# Editing a minibinder against a STAS domain-containing protein

The target is a STAS domain-containing protein from Pseudomonadota: MIRREGDMLVLEGAVTFDTVPELISAAEEHFRQGAAAIDFAAVTEVDSAAVALVIEWVRQAERANVALRLVNLPASMQNLAKLYGVSELLQPANA

The starting binder is: SAKEKIEEALEILFAGLNAILKYGGGEIPEEEKEGYVSGFIRKLKDAKEVLKGVEKESKNEEFKVELRKMMGRIQKYINILKEILKQ

Co-folded model of the target and the binder:
């Protein structure tokens, strides 16, 4: 589930292959309307779909010149990204 | 490298999710359905084959488990798209 609180998108519950399709559509309009942060504090489960989703959201933010902030990124998601060797892709492009 | 192959597979997985959403949302004209859907089935199958190769070459069991989970989900999306083609 996804909600808008100011410029922040708040994710709740599972972010998995079964739930990501709903999140893709819901988030896209919020980014167009100026959302600039994503809060994962209430996320309870992730899998590889969450990694793919965040990678794509970071890329979408870059294309839109949005300084996307990722808040409370779950340790389990960071561990999956590390296992895949794609940790740097969960950060806004710069370097 | 294995990292580049995984990154590409994740991109294709995300594109496949988008394809299912666009079709379900009525954004794809019915007369274009077969070409559009078949194209994503092929991309997903290719991505699964790439991941299988990476999985077979790895000695890291935790990594292999996660790759197998991803391949299983890719197959689930392939099956959904195939059911769409049957309609």
């Amino acid at each position: 589930m996804i909600r808008r609180e100011g410029d922040m998108l708040v994710l709740e519950g599972a972010v998995t292959f079964d739930t990501v399709p709903e999140l893709i559509s819901a988030a896209e309009e919020h980014f167009r309307q100026g959302a600039a942060a994503i809060d994962f504090a209430a996320v309870t489960e992730v899998d590889s779909a969450a990694v793919a989703l965040v990678i794509e959201w970071v890329r979408q933010a870059e294309r839109a010149n949005v300084a996307l902030r990722l808040v409370n990124l779950p340790a389990s998601m960071q561990n999956l990204a590390k296992l895949y060797g794609v940790s740097e892709l969960l950060q806004p492009a710069n370097a | 490298s294995a990292k580049e192959k995984i990154e590409e597979a994740l991109e294709i997985l995300f594109a496949g999710l988008n394809a299912i959403l666009k079709y379900g949302g009525g954004e794809i004209p019915e007369e274009e359905k077969e070409g559009y859907v078949s194209g994503f089935i092929r991309k997903l199958k290719d991505a699964k084959e790439v991941l299988k190769g990476v999985e077979k070459e790895s000695k890291n069991e935790e990594f292999k488990v996660e790759l197998r989970k991803m391949m299983g989900r890719i197959q689930k999306y392939i099956n959904i798209l195939k059911e769409i083609l049957k309609q």

All structures and outcomes here are computed predictions, untested by experiment.

## Round 1: alanine in place of Leu13

Q: What does trimming this leucine on the binder's first helix do?

A: The modelled interface deteriorates sharply. Leu13 rests against the target's Phe17, and with alanine the binder cannot be placed reliably. The leucine's hydrophobic bulk probably helps seat the helix.

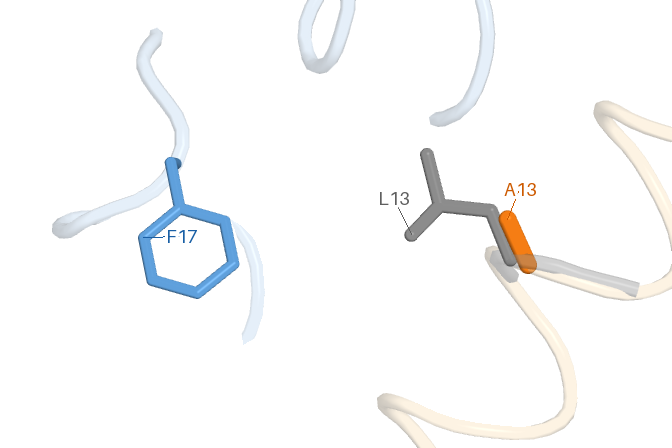
Alanine (orange) in place of Leu13 (gray), with target Phe17 (blue). Only one of the repeated predictions is pictured each time, with dashes for its possible hydrogen bonds; the text counts only contacts that most of the models share.

## Round 2: glutamate in place of Lys3, valine in place of Glu7, aspartate in place of Glu11

Q: How do these first-helix edits fare together?

A: They tie with the reference, the best design so far. Position 3 still touches target Gly85, and Asp11 keeps a salt bridge to target Arg59. Val7 gives up its own bridge but meets target Val86 as well as Leu89.

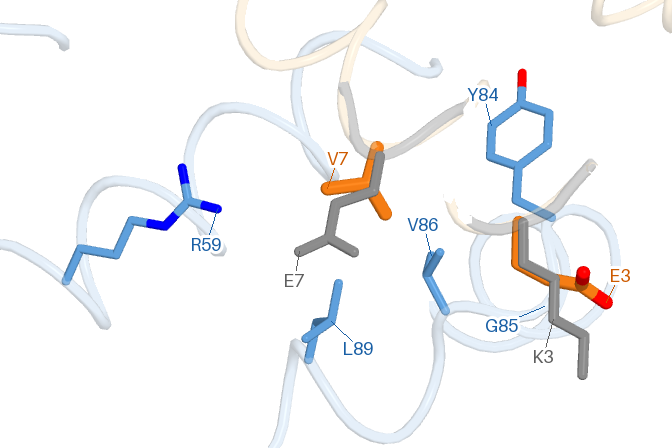
Glutamate in place of Lys3 and valine in place of Glu7, near target Arg59, Gly85, Val86 and Leu89.

## Round 3: glycine in place of Leu13, tyrosine in place of Phe14, valine in place of Glu66

Q: What happens when the first and third helices change at once?

A: The variant is far inferior by the score, with no dependable binding geometry. The original residues touch the target's Phe17, Leu53 and Leu80 respectively, among others. Glycine removes a side chain and tends to loosen helices, but the three effects cannot be separated.

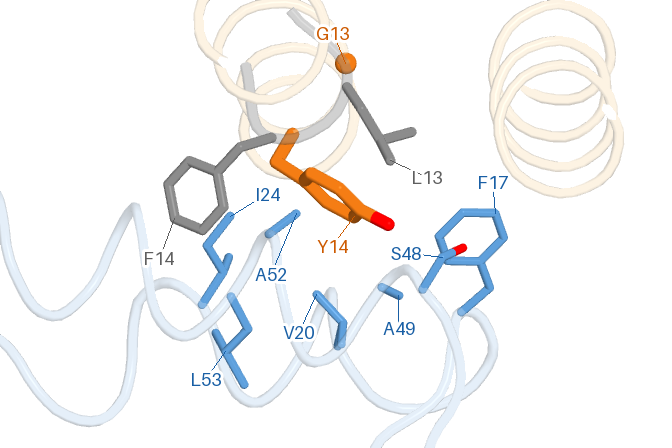
Glycine in place of Leu13 and tyrosine in place of Phe14, near target Phe17, Ile24 and Leu53.

## Round 4: tyrosine in place of Arg73

Q: How does an aromatic ring compare with a charge on the third helix?

A: The two come out about even. The salt bridge to target Asp18 goes, while tyrosine touches target Phe17 and Ser48 and hydrogen-bonds to Asp47, perhaps balancing the loss.

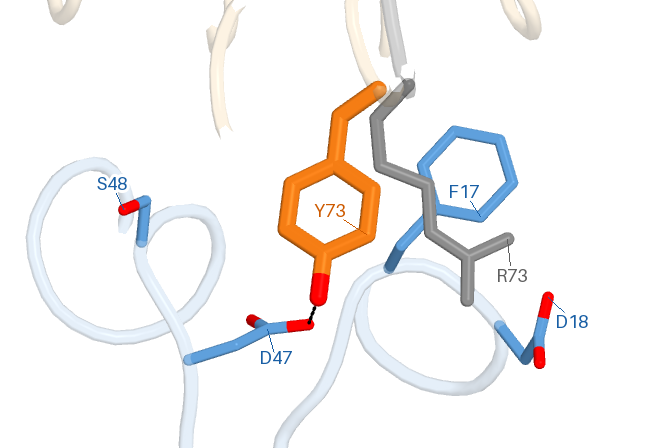
Tyrosine in place of Arg73, with target Phe17, Asp18, Asp47 and Ser48.

## Round 5: tryptophan in place of Phe63

Q: What does a larger ring do at this third-helix site?

A: The modelled interface deteriorates badly. Phe63 lies against target Leu83 and Tyr84, whereas tryptophan leaves the binder's placement uncertain. Its double ring may be too bulky.

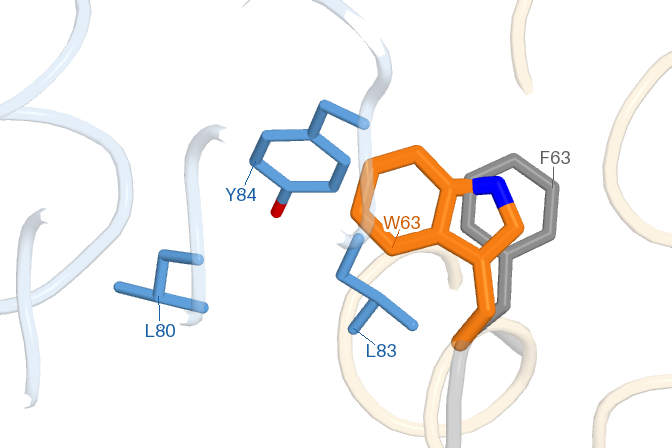
Tryptophan in place of Phe63, overlaid on the earlier pose beside target Leu80, Leu83 and Tyr84.

## Round 6: leucine in place of Phe63

Q: And a branched side chain at the same site?

A: Leucine is superior by the score, and this design becomes the reference. It touches the same target residues, Leu83 and Tyr84, so contacts alone do not explain the gain. An easier fit for a smaller residue would agree with the tryptophan result.

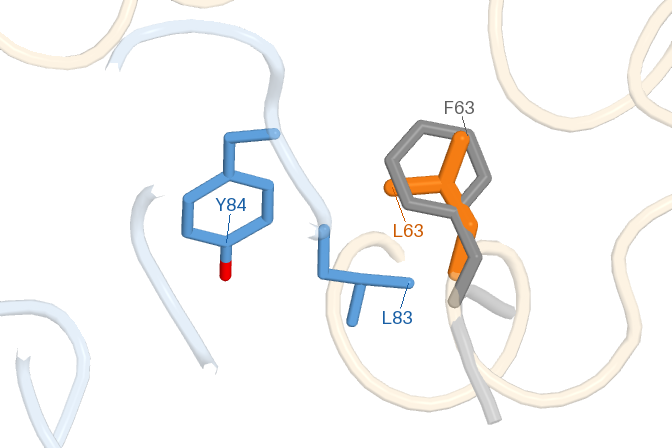
Leucine in place of Phe63, with target Leu83 and Tyr84.

## Round 7: glutamine in place of Glu7

Q: What follows from removing this charge?

A: Little changes. Glutamine loses the salt bridge to target Arg59 but stays against Leu89, suggesting that this bridge is dispensable.

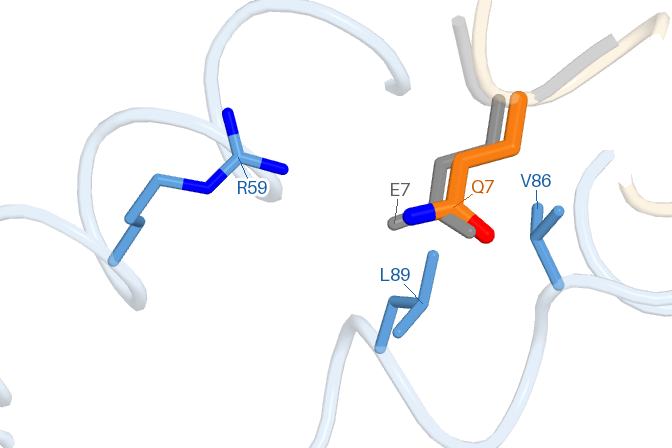
Glutamine in place of Glu7, with target Arg59, Val86 and Leu89.

## Round 8: methionine in place of Ile6

Q: How does a flexible, unbranched side chain fare here?

A: It is level with the reference. Both residues touch target Tyr84. Elsewhere the binder gains contacts with target Ile24, Ser48 and Val86 and loses touch with Gly85, to no net effect.

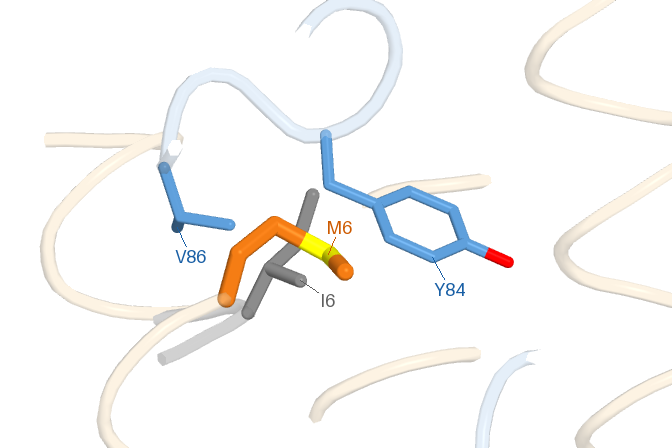
Methionine in place of Ile6, with target Tyr84 and Val86.

## Round 9: arginine in place of Leu21

Q: What does a positive charge do late in the first helix?

A: The modelled interface improves, and the edit is kept. Arginine preserves leucine's contacts with target Pro21 and Ile24, reaches Ser25 and forms a salt bridge with Glu28. Its long stem and charged tip seem suited to a hydrophobic patch with a polar rim.

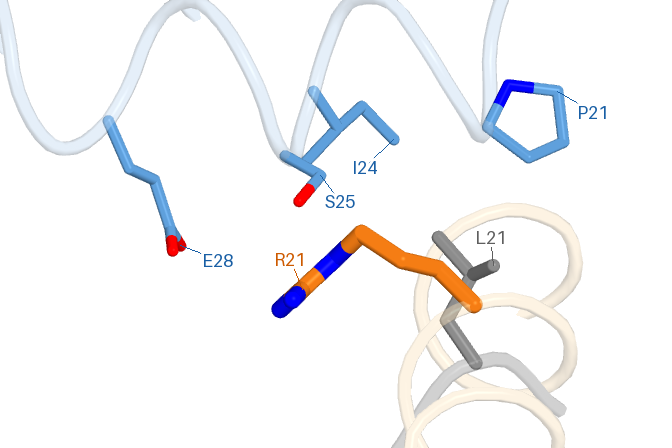
Arginine in place of Leu21, with target Pro21, Ile24, Ser25 and Glu28.

## Round 10: valine in place of Leu10

Q: What comes of a side chain one carbon smaller?

A: By the score, it is far inferior. Both residues touch target Ala52, so no lost partner explains the drop. Valine's shorter reach or weaker preference for helices may be responsible.

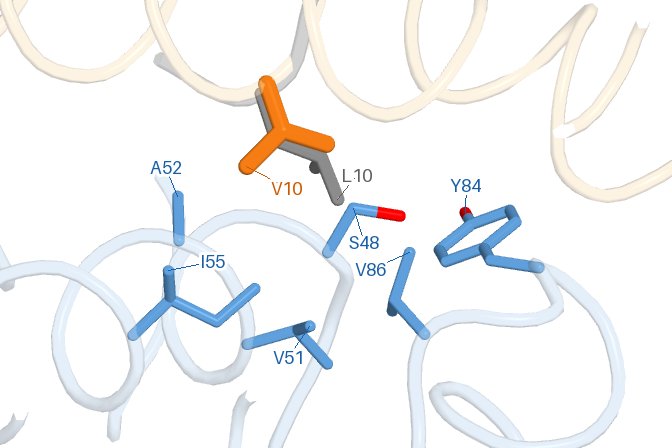
Valine in place of Leu10, near target Ser48, Ala52 and Tyr84.

## Round 11: tyrosine in place of Leu17

Q: How does this first-helix position respond to a ring?

A: The modelled interface deteriorates. Tyrosine retains target Pro21 and Val20 as neighbours and even adds Phe17 and Ala49. Its bulk or hydroxyl may sit poorly on this nonpolar surface.

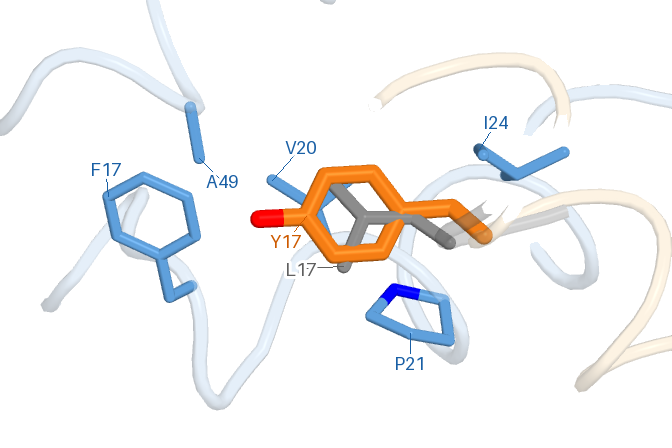
Tyrosine in place of Leu17, near target Phe17, Val20, Pro21 and Ala49.

## Round 12: glutamine in place of Lys3

Q: What happens with a neutral residue near the binder's N-terminus?

A: The result is essentially unchanged. The reference's salt bridge to target Glu88 disappears at no apparent cost, while the contact with Gly85 remains.

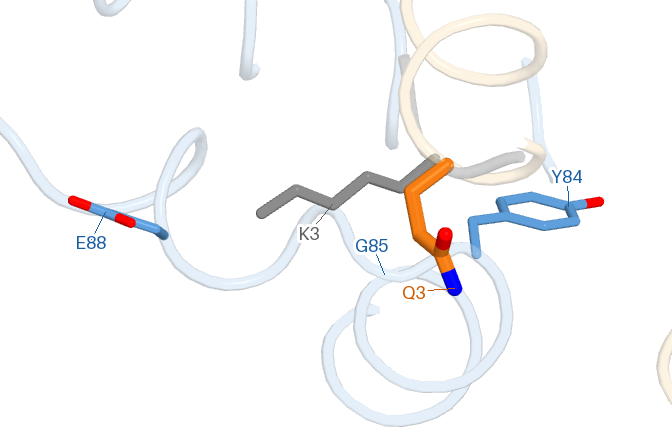
Glutamine in place of Lys3, with target Tyr84, Gly85 and Glu88.

## Round 13: asparagine in place of Lys3, isoleucine in place of Phe14, serine in place of Arg21

Q: How do three smaller side chains compare?

A: Together they are inferior by the score. The salt bridges to target Glu88 and Glu28 vanish, though Ser21 hydrogen-bonds to the backbone of target Pro21. Ile14 gains target Ile55 but loses Ile24 and Leu53. No single edit can be blamed.

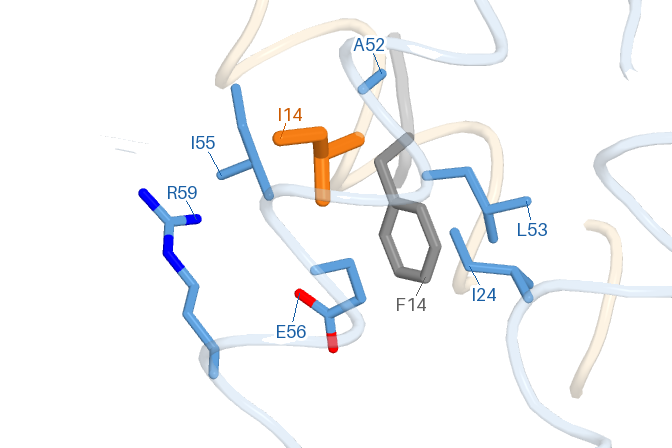
Isoleucine in place of Phe14, near target Ile24, Ala52, Leu53, Ile55 and Glu56.

## Round 14: leucine in place of Ile6

Q: What does moving a side chain's branch point do?

A: The modelled interface deteriorates, although position 6 still touches target Tyr84. The contacts offer no explanation. Since methionine is tolerated, leucine's particular shape may be the problem.

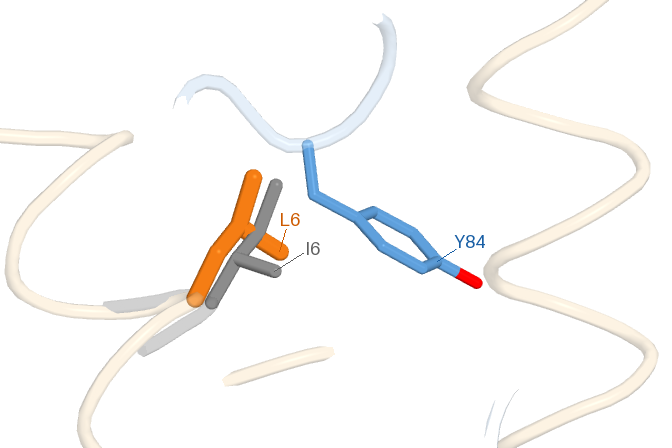
Leucine in place of Ile6, with target Tyr84.

## Round 15: serine in place of Phe14

Q: How does a small polar residue fare midway along the first helix?

A: Serine is inferior by the score. It still meets target Ala52 and Glu56 but not Ile24 or Leu53, probably leaving hydrophobic surface uncovered. Binder Arg21 also loses target Ile24 and Glu28.

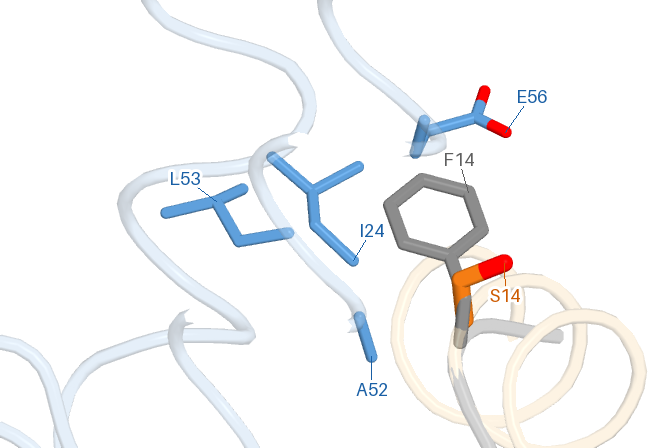
Serine in place of Phe14, with target Ile24, Ala52, Leu53 and Glu56.

## Round 16: alanine in place of Tyr77

Q: What does removing this third-helix ring do?

A: The modelled interface improves greatly, giving a new reference. Alanine forfeits a hydrogen bond to the backbone of target Phe17 but still touches that residue, as binder Ile80 now does too. Tyrosine may have held the helix too far out. Meanwhile, target Tyr84 trades binder Leu63 and Glu66 for Leu10.

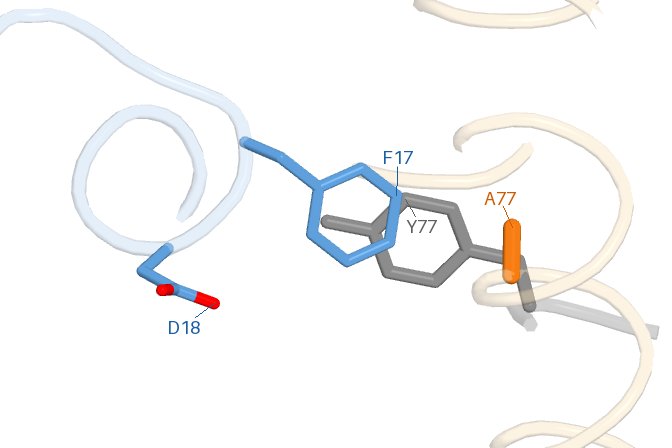
Alanine in place of Tyr77, with target Phe17 and Asp18.

## Round 17: arginine in place of Glu7, valine in place of Leu10, glutamate in place of Arg21

Q: How do two charge reversals combine with valine?

A: The trio is far inferior by the score. Arg7 loses the salt bridge to target Arg59 and may repel it. Val10 loses target Ser48 and Tyr84, and Glu21 loses target Ile24. Any of these could contribute.

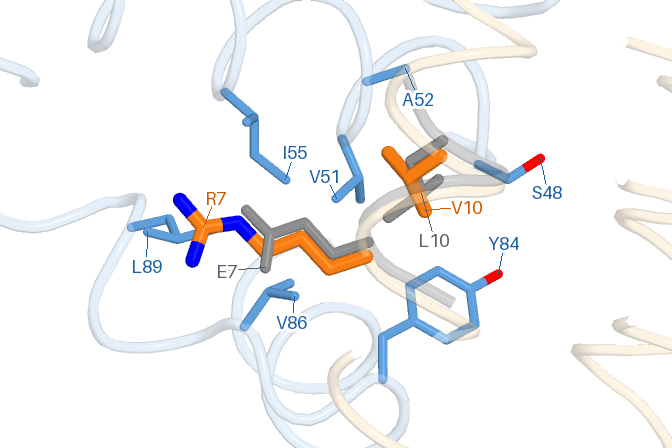
Valine in place of Leu10 and arginine in place of Glu7, near target Ala52, Tyr84, Val86 and Leu89.

## Round 18: valine in place of Leu10

Q: What does this edit do alone in the current reference?

A: The modelled interface deteriorates, though less steeply. Valine keeps target Ala52 but misses Ser48 and Tyr84, suggesting that leucine's reach matters. The charge reversals probably account for the previous round's extra loss.

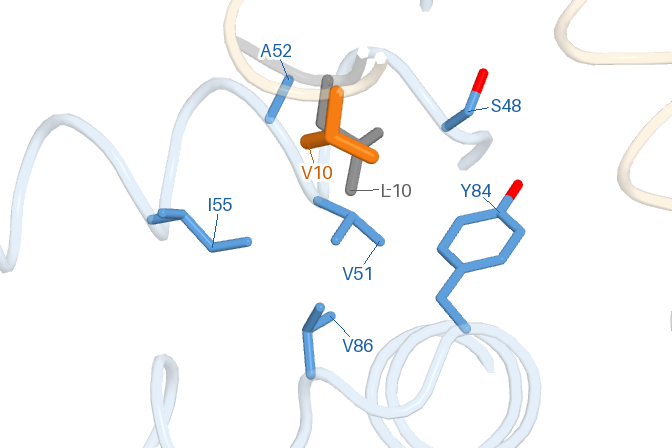
Valine in place of Leu10, among target Ser48, Ala52 and Tyr84.

## Round 19: arginine in place of Gly24, glutamate in place of Gly25, asparagine in place of Arg73

Q: What do these polar edits across two helices yield?

A: The design is superior by the score, and all three are kept. Neither glycine has a steady partner, whereas Arg24 grazes target Pro21 and Glu25 hydrogen-bonds to target Ser25. Asn73 exchanges a salt bridge with target Asp47 for hydrogen bonds to Asp47 and Ser48, and binder Lys76 loses its bridge to target Asp18. Credit belongs to the set.

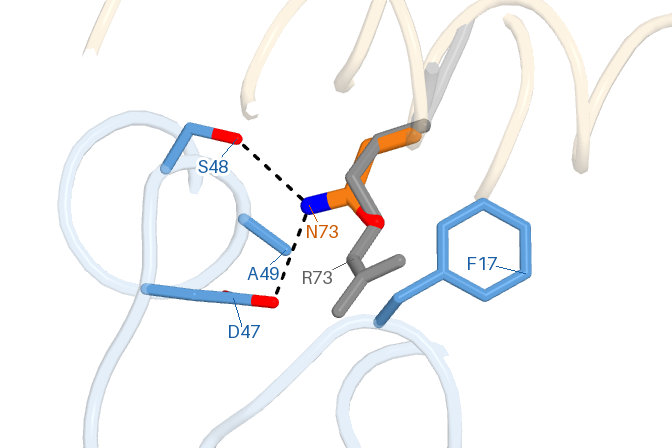
Asparagine in place of Arg73, with target Phe17, Asp47, Ser48 and Ala49.

## The final design

The round 19 design is best overall and far superior to the start by the score. It carries Arg21, Arg24, Glu25, Leu63, Asn73 and Ala77, and its interface is confidently predicted.

Its sequence is: SAKEKIEEALEILFAGLNAIRKYREGEIPEEEKEGYVSGFIRKLKDAKEVLKGVEKESKNEELKVELRKMMGNIQKAINILKEILKQ

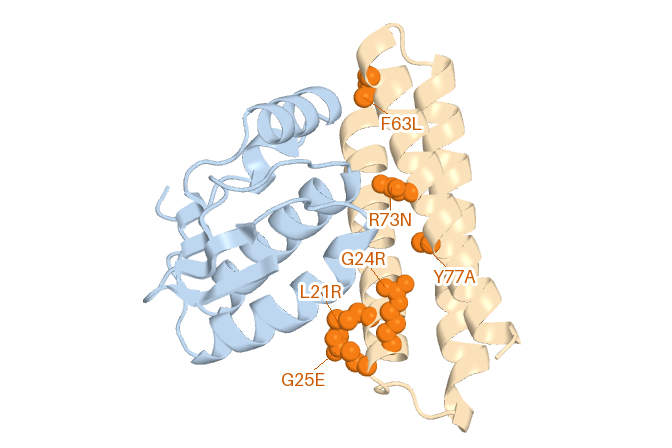
The final complex, with the target pale blue, the binder pale orange and side chains that differ from the start as orange spheres.

## What this target wants from a binder

The predictions favor a hydrophobic stripe along the binder's first helix: Leu10, Leu13, Phe14 and Leu17, covering the target around Val20, Ile24, Ser48, Ala52 and Leu53. Shrinking any of the first three is disfavored, as is tyrosine at 17. Position 6 accepts isoleucine or methionine more readily than leucine.

On the third helix, they favor modest size: leucine at 63 against target Leu83, and alanine at 77 against target Phe17. The aromatic residues tried at both sites fare worse.

At the rim, they favor arginine at 21, along with binder Arg24, Glu25 and Asn73 as a group. The salt bridges from binder positions 3 and 7 each appear optional, so close hydrophobic fit seems to matter more to predicted binding than either charge pair.